Changing a nanobody against DNA polymerase III subunit chi

The target was DNA polymerase III subunit chi from Gammaproteobacteria.

Target sequence: MSKKQVDFYLISNRLRDAKYKLASRLANKLSRLDKKALIITDSKEQTEHLSQIMWSFRDSSFLAHERIDQLESQAEIAKRYKQGLNFVVIGDALSVSAEILENNFSVMINLASEVPIYSHHFERVAEIVESDDSEKKAARTRYKHYQGEGFSIETHSLEL

Starting nanobody, numbered sequentially along its chain: QVQLQESGGGLVQSGGSLRLSCAASRNISSFKLVGWYRQAPGNQRELVASILNDGLPYYVDSVKGRFTISRDIAENTVYLQMNSLNPEDTAVYYCKGYLREGDKLEEYWGKGTQVTVSS

The two are predicted to dock like this:
């Protein structure tokens, strides 16, 4: 019986946009492995900010992605995956519907302050925690949530 | 004023069936997700099944194929049909709902209903 897993990435240094940059690195790694990633934010505004970072991810390249808030129909995601397209899906927690969740994402990457209520639909979750005290406090609450839901939890400290 | 009330628990023999109900004081469609949790003595409360407001169900592996979550909008109720029960299913079953309040979700718990499965 396999157990669901959460990986908490604790960023130890202060760097502007640290959590968005790390989320982009994780999503890029998954994309190179042909694995689907969903990145969750707190708001449309945060989704837009993440998108801007992903468009300039490397000096001369970008990370292909689709914003949920810009889709005319969320069913388009499944259609594009069927066509063999490789891209990351991003959006705020409340914008996600069943049509998004049914795409067999390998990882949910959470940038939101709270655990998305559909987190149990994912076998793997990546949590990103910046170094400031308010982010750490919110992360401890999320950690407790995953413990209460029976996830295996691993913690990784890193410097960006 | 938001209330969730469970019913349908009781004593049943191994191999039997029960149907739990979670009645809501608000329109059940207003909940983004409704879930059933259970807690056996000495254990933490654990998810059993959930249903999104657009109808997508989820089941943990231990109940998949035996339990069915559904909703009846007209009755304002979420159901958990539990078939092929075994003693390991013995627990207090709780209904939990997430109600959208503007840009946030507020969680609400029922008081629980006891399910006891005898061998």
């Amino acid at each position: 019986m396999s157990k669901k897993q959460v990986d908490f990435y604790l960023i130890s240094n202060r760097l502007r946009d640290a959590k968005y940059k790390l989320a982009s690195r994780l999503a890029n790694k998954l994309s190179r492995l042909d694995k689907k990633a969903l990145i969750i934010t707190d708001s449309k505004e945060q989704t837009e900010h993440l998108s801007q970072i992903m468009w300039s991810f490397r000096d001369s390249s970008f990370l292909a992605h689709e914003r949920i808030d810009q889709l005319e129909s969320q069913a388009e995601i499944a259609k594009r995956y069927k066509q063999g397209l490789n891209f990351v899906v991003i959006g705020d927690a409340l914008s996600v519907s069943a049509e998004i969740l049914e795409n067999n994402f390998s990882v949910m990457i959470n940038l939101a302050s709270e655990v998305p209520i559909y987190s149990h639909h994912f076998e793997r979750v990546a949590e990103i925690v910046e170094s400031d005290d308010s982010e750490k406090k919110a992360a401890r609450t999320r950690y407790k949530h995953y413990q209460g839901e029976g996830f295996s939890i691993e913690t990784h400290s890193l410097e960006l | 004023q938001v209330q969730l009330q469970e019913s349908g628990g009781g004593l049943v023999q191994s191999g039997g069936s029960l149907r739990l109900s979670c009645a809501a004081s608000r329109n059940i469609s207003s909940f983004k997700l409704v879930g059933w949790y259970r807690q056996a003595p000495g254990n933490q409360r654990e998810l059993v099944a959930s249903i999104l407001n657009d109808g997508l169900p989820y089941y943990v592996d231990s109940v998949k194929g035996r339990f069915t979550i559904s909703r009846d909008i007209a009755e304002n109720t979420v159901y958990l049909q539990m078939n092929s029960l075994n003693p390991e299913d013995t627990a207090v079953y709780y209904c939990k709902g997430y109600l959208r309040e503007g840009d946030k979700l507020e969680e609400y718990w029922g008081k629980g209903t006891q399910v006891t499965v005898s061998s």

All structures and outcomes here were computed by a model, and none has been tested by experiment.

The first variant made the change D54S in the binder's CDR2. The aspartate had rested against target A98 and formed a hydrogen bond with its backbone. Computed binding went down sharply. Serine only grazed A98, binder K32 lost its hydrogen bond to the backbone of target V96, and a salt bridge appeared between binder K96 and target E149. The shorter side chain probably could not hold the loop in place, letting the nanobody shift. The starting sequence remained the working design.

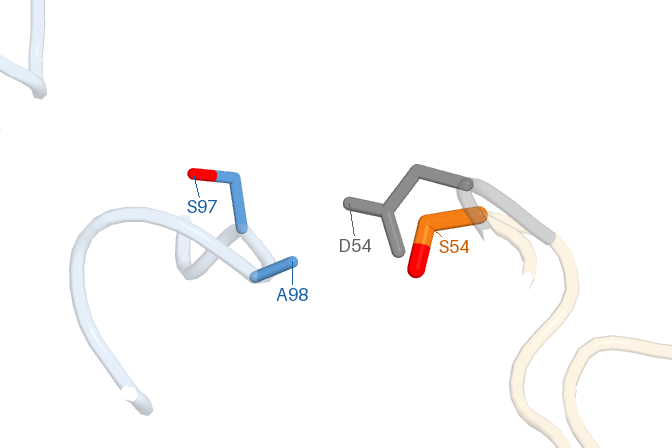
D54S beside target S97 and A98, with the old side chain in gray, the new one in orange and target residues in blue. The close-ups each come from a single predicted structure, whose polar contacts are dashed; some don't hold up in repeat predictions, and the text doesn't count them.

Y58N in CDR2 was paired with D103F in CDR3. The tyrosine had lain against target K4, H120 and H121, while the aspartate just brushed target L94. By the model, this variant was far less likely to bind, and it was dropped. No reliable binding arrangement emerged. Asparagine cannot supply the broad face that an aromatic ring offers to histidines, which may explain the loss, although the new phenylalanine could also have contributed.

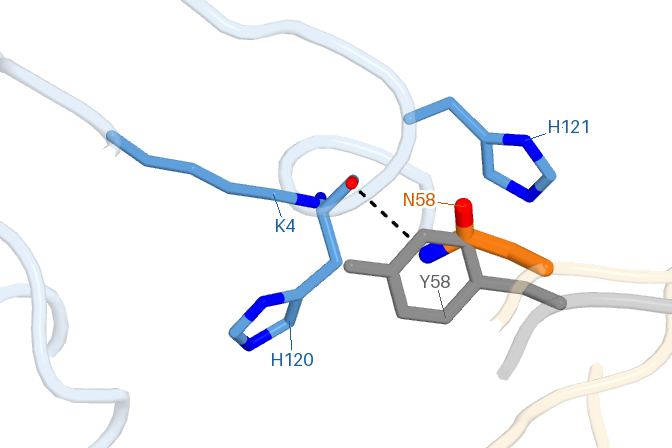
Y58N with target K4, H120 and H121.

Next came S30G in CDR1 and L105A in CDR3. The serine had no consistent contact with the target, but the leucine sat against target L94 and I117. The result was a large predicted loss, so neither change was kept. The model could not place the nanobody with confidence. Alanine would cover much less of those two hydrophobic residues, and glycine may have loosened CDR1; the two effects could not be separated.

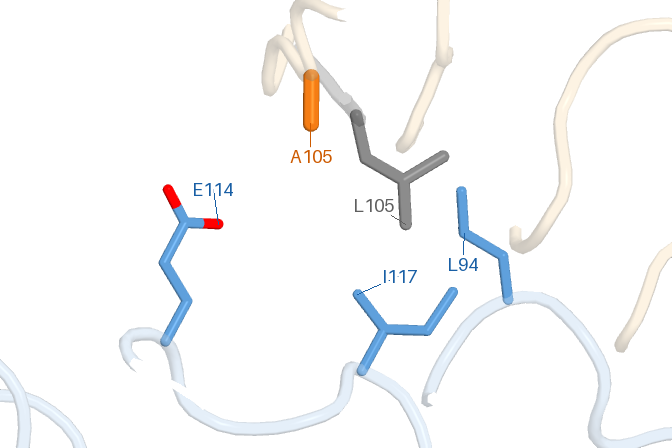
L105A in superimposed models, with target L94, E114 and I117.

E106S replaced a CDR3 glutamate that made no lasting contact with the target. Predicted binding was improved, and this variant became the working design. The serine made no lasting contact either, so the contacts did not explain the gain. Removing a negative charge may have altered the loop's shape or its electrostatic surroundings.

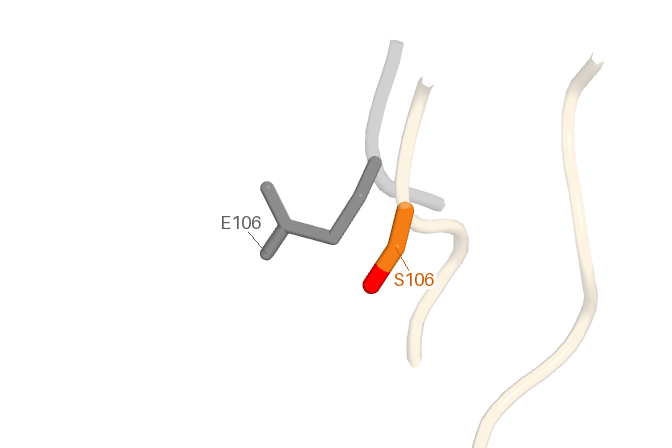
E106S, with no target residue close enough to be drawn.

Two CDR2 changes, L52F and Y58D, were then made together. In the working design, the leucine touched target A98, and the tyrosine lay against target K4, H120 and H121, now with a hydrogen bond to K4. The variant was expected to be a much weaker binder and was set aside. Its position on the target was uncertain. Aspartate might seem a natural partner for a lysine, but it gave up the ring and put a charge where packing had been. The bulkier phenylalanine may also have fitted poorly.

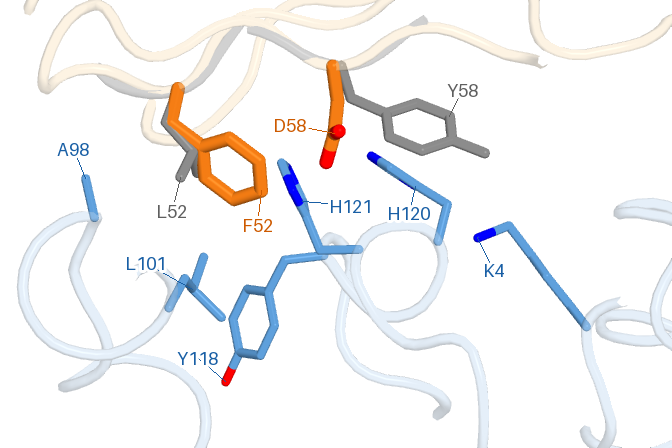
Y58D and L52F in superimposed models, with target K4, A98, L101, Y118, H120 and H121.

L33M changed a CDR1 leucine that pressed against target I117. Computed binding fell steeply, and the working design kept its leucine. The methionine still touched I117 and also reached target H120, so the contacts gave no clear reason for the fall. Touching more of the target did not guarantee a better prediction.

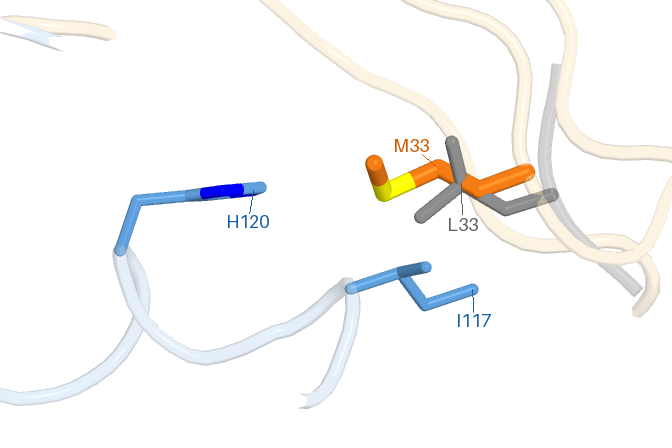
L33M with target I117 and H120.

The following variant combined L56V in CDR2 with Y98I in CDR3. The leucine had nestled among target A98, L101, E102 and H121, and the tyrosine had covered target I117. Predicted binding was greatly reduced, and both changes were discarded. The nanobody was modelled in a different placement, with binder V56 against target E48 and in a backbone hydrogen bond with target Q52, and binder I98 against target W55 and F62. Both replacements were hydrophobic, but smaller and branched close to the backbone, so one or both probably failed to fill the original site.

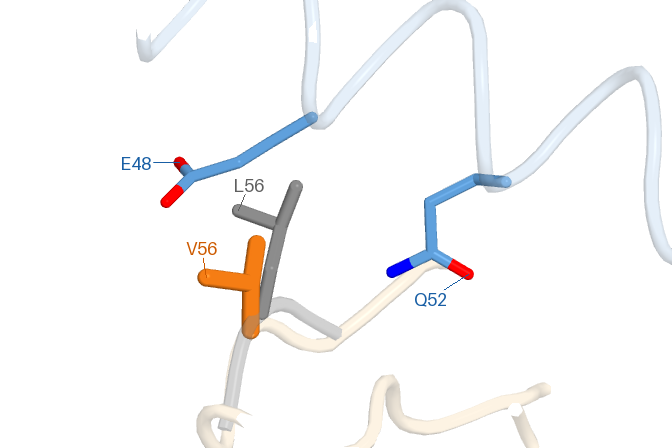
L56V in superimposed models, with target E48 and Q52.

Y58H was tried with D103Y. The binder's Y58 had its hydrogen bond to target K4 and its ring against that lysine and target H120 and H121, while binder D103 was only in glancing contact with target L94. The model rated this variant much less likely to bind, and it was not carried forward. No dependable complex was obtained. Histidine's smaller, more polar ring may have been too little for this surface, though a bulky residue at binder position 103 was again an alternative explanation.

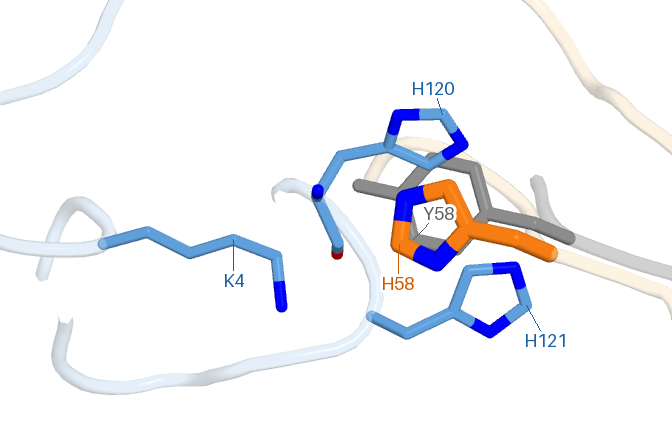
Y58H with target K4, H120 and H121.

L52S, made alone, replaced the CDR2 leucine that leaned on target A98. A large predicted loss followed, leaving the working design as it was. The model found no convincing way to seat the variant. A small polar side chain probably left a gap where the leucine had provided hydrophobic bulk, suggesting that this modest-looking contact mattered.

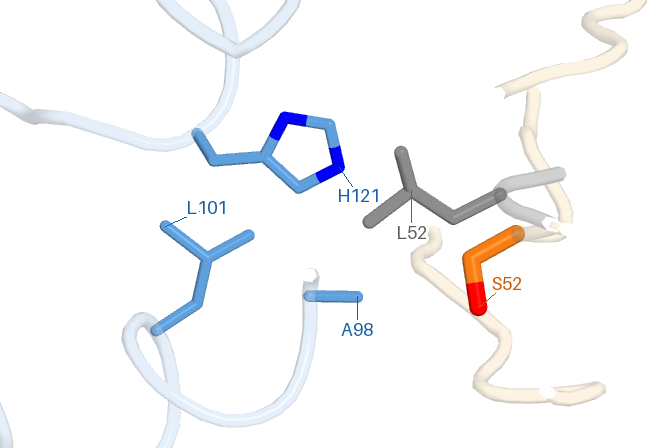
L52S with target A98, L101 and H121.

L33M was then combined with Y58W. The leucine had touched target I117, and the tyrosine had met target K4, H120 and H121, hydrogen bonding to the lysine. Computed binding went up, and both changes entered the working design. Methionine again reached target I117 and H120. Tryptophan gave up K4 but lay against both histidines and formed a hydrogen bond to the backbone of H120. Its large ring, which carries an NH donor, plausibly suited this surface better than tyrosine did.

Because L33M alone had brought a predicted loss in the same background, adding tryptophan was what reversed the outcome. Whether methionine helped in its presence or was merely tolerated remained unknown.

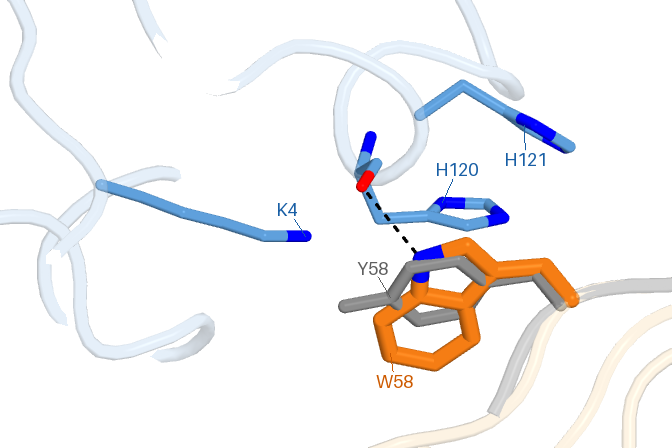
Y58W with target K4, H120 and H121.

I28L in CDR1 accompanied D54E in CDR2. The isoleucine had no regular contact with the target, while the aspartate touched target A98 and hydrogen bonded to its backbone. This variant was expected to be a stronger binder and became the working design. Binder L28 also made no regular contact. Glutamate lost the hydrogen bond but spread across target S97 and A98, and binder K32 gained packing against target L94. The longer acidic side chain may have seated the loops more comfortably, although an indirect effect of I28L could not be excluded.

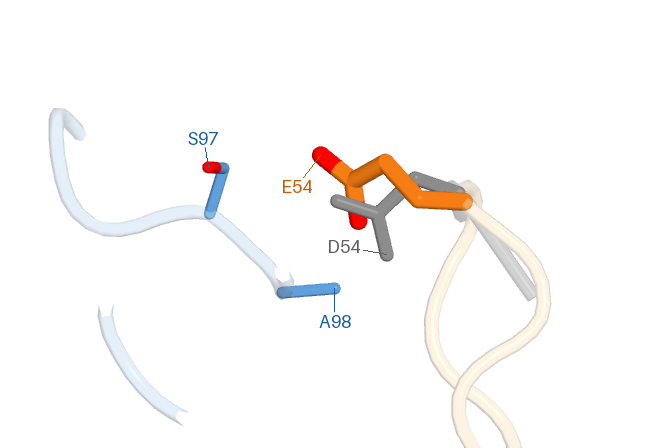
D54E with target S97 and A98.

Another variant carried L52Y and Y98M. By then the CDR2 leucine sat against target L101 and H121, and the CDR3 tyrosine still covered target I117. Predicted binding was reduced, and the pair was not adopted. Binder Y52 hydrogen bonded to the backbone of target V96 and touched target S97, A98, L101, I117 and Y118, while binder M98 kept contact with I117. However, binder K32 no longer packed against target L94 or I117, and binder E54 slipped off target S97. The new ring may have crowded out its neighbours, or methionine may have been a poorer cover for I117.

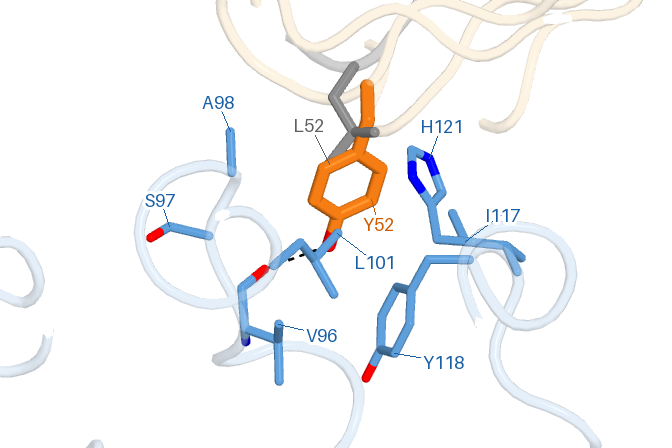
L52Y with target V96, S97, A98, L101, I117, Y118 and H121.

K32M in CDR1 was made with S50V in CDR2. The lysine had hydrogen bonded to the backbones of target L94 and V96 while lying against target L94 and I117, and the serine had hydrogen bonded to target H120. Computed binding dropped a long way, so both original residues stayed. The model gave no trustworthy arrangement of the two proteins. Neither new side chain could donate a hydrogen bond, and losing one or both polar anchors was the likely cause.

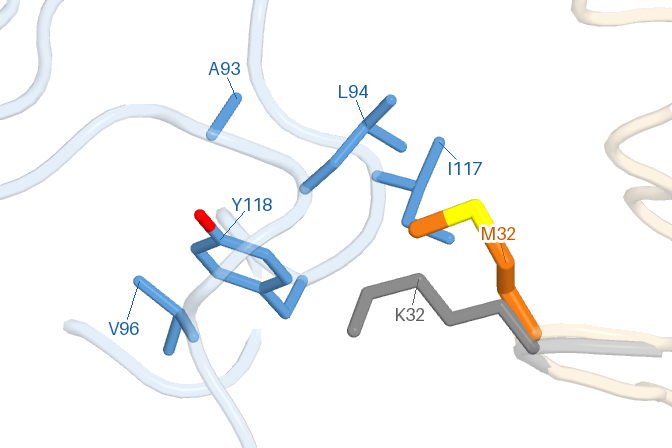
K32M in superimposed models, with target A93, L94, V96, I117 and Y118.

E54D, a return to the starting residue, was paired with Y98V. The glutamate had rested on target S97 and A98, and the tyrosine on target I117. The variant was far less likely to bind, by the model, and was rejected. Aspartate regained its hydrogen bond to the A98 backbone, but valine scarcely reached I117, and binder K32 lost its hold on target L94 and V96. Binder framework residues Y37 and Q44 made new hydrogen bonds to target E149 and the backbone of target Q147, respectively, suggesting that the nanobody had tilted. Since aspartate had been accommodated in earlier designs, the small valine was a plausible cause, but it was not tested alone.

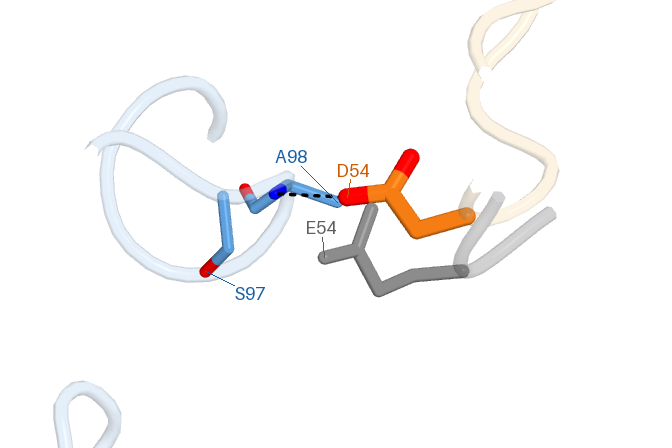
E54D with target S97 and A98.

K32I was combined with D103I. The lysine had supplied hydrogen bonds to the backbones of target L94 and V96 and packed against target L94 and I117, whereas the aspartate only skimmed L94. Predicted binding was sharply reduced, and the working design stood. Binder I32 touched only I117, binder I103 still only skimmed L94, and binder E54 lost target S97. As with methionine, a purely hydrophobic residue at position 32 probably could not replace a lysine that used both its carbon chain and its amino group.

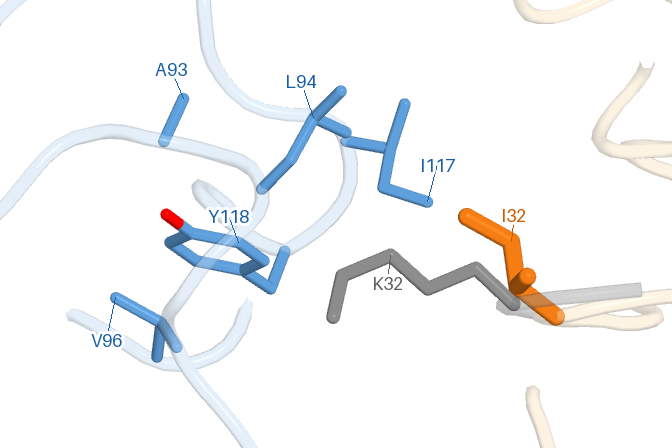
K32I with target A93, L94, V96, I117 and Y118.

The best design overall carried I28L, L33M, D54E, Y58W and E106S. It was expected to be a much stronger binder than the starting nanobody, and its interface was modelled with confidence.

Final sequence: QVQLQESGGGLVQSGGSLRLSCAASRNLSSFKMVGWYRQAPGNQRELVASILNEGLPWYVDSVKGRFTISRDIAENTVYLQMNSLNPEDTAVYYCKGYLREGDKLSEYWGKGTQVTVSS

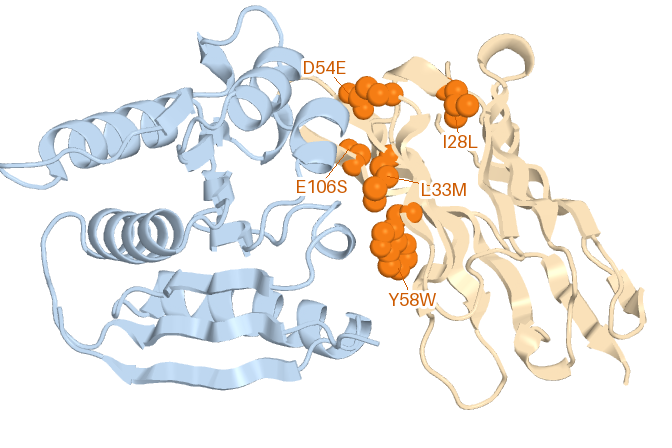
The whole final complex, with the target in pale blue, the binder in pale orange and side chains that differ from the start as orange spheres.

Against this target, the predictions favor hydrophobic coverage held in place by a few hydrogen bonds. At target H120 and H121, they favor a large aromatic at binder position 58, with tryptophan the best tried, alongside M33. Binder S50 adds a hydrogen bond to H120, and framework L47 packs against it. Around target S97, A98 and L101, they favor leucines at binder positions 52 and 56 and an acidic residue at 54, glutamate in the best design. At target L94, V96 and I117, they favor binder K32 for its backbone hydrogen bonds, with M33, Y98, R100 and L105 covering the hydrophobic side chains. Away from the contacts, they favor serine over glutamate at binder position 106.

The predictions argue against serine at binder positions 52 or 54, and against methionine at 33 without tryptophan at 58. More tentatively, since these changes came in pairs, they disfavor shrinking binder residues 56, 58, 98 or 105, putting a ring at 52, removing the hydrogen bond donors at 32 and 50, or adding hydrophobic bulk at 103. New contacts that came at the expense of established anchors, especially those of binder K32, went with lower predicted binding.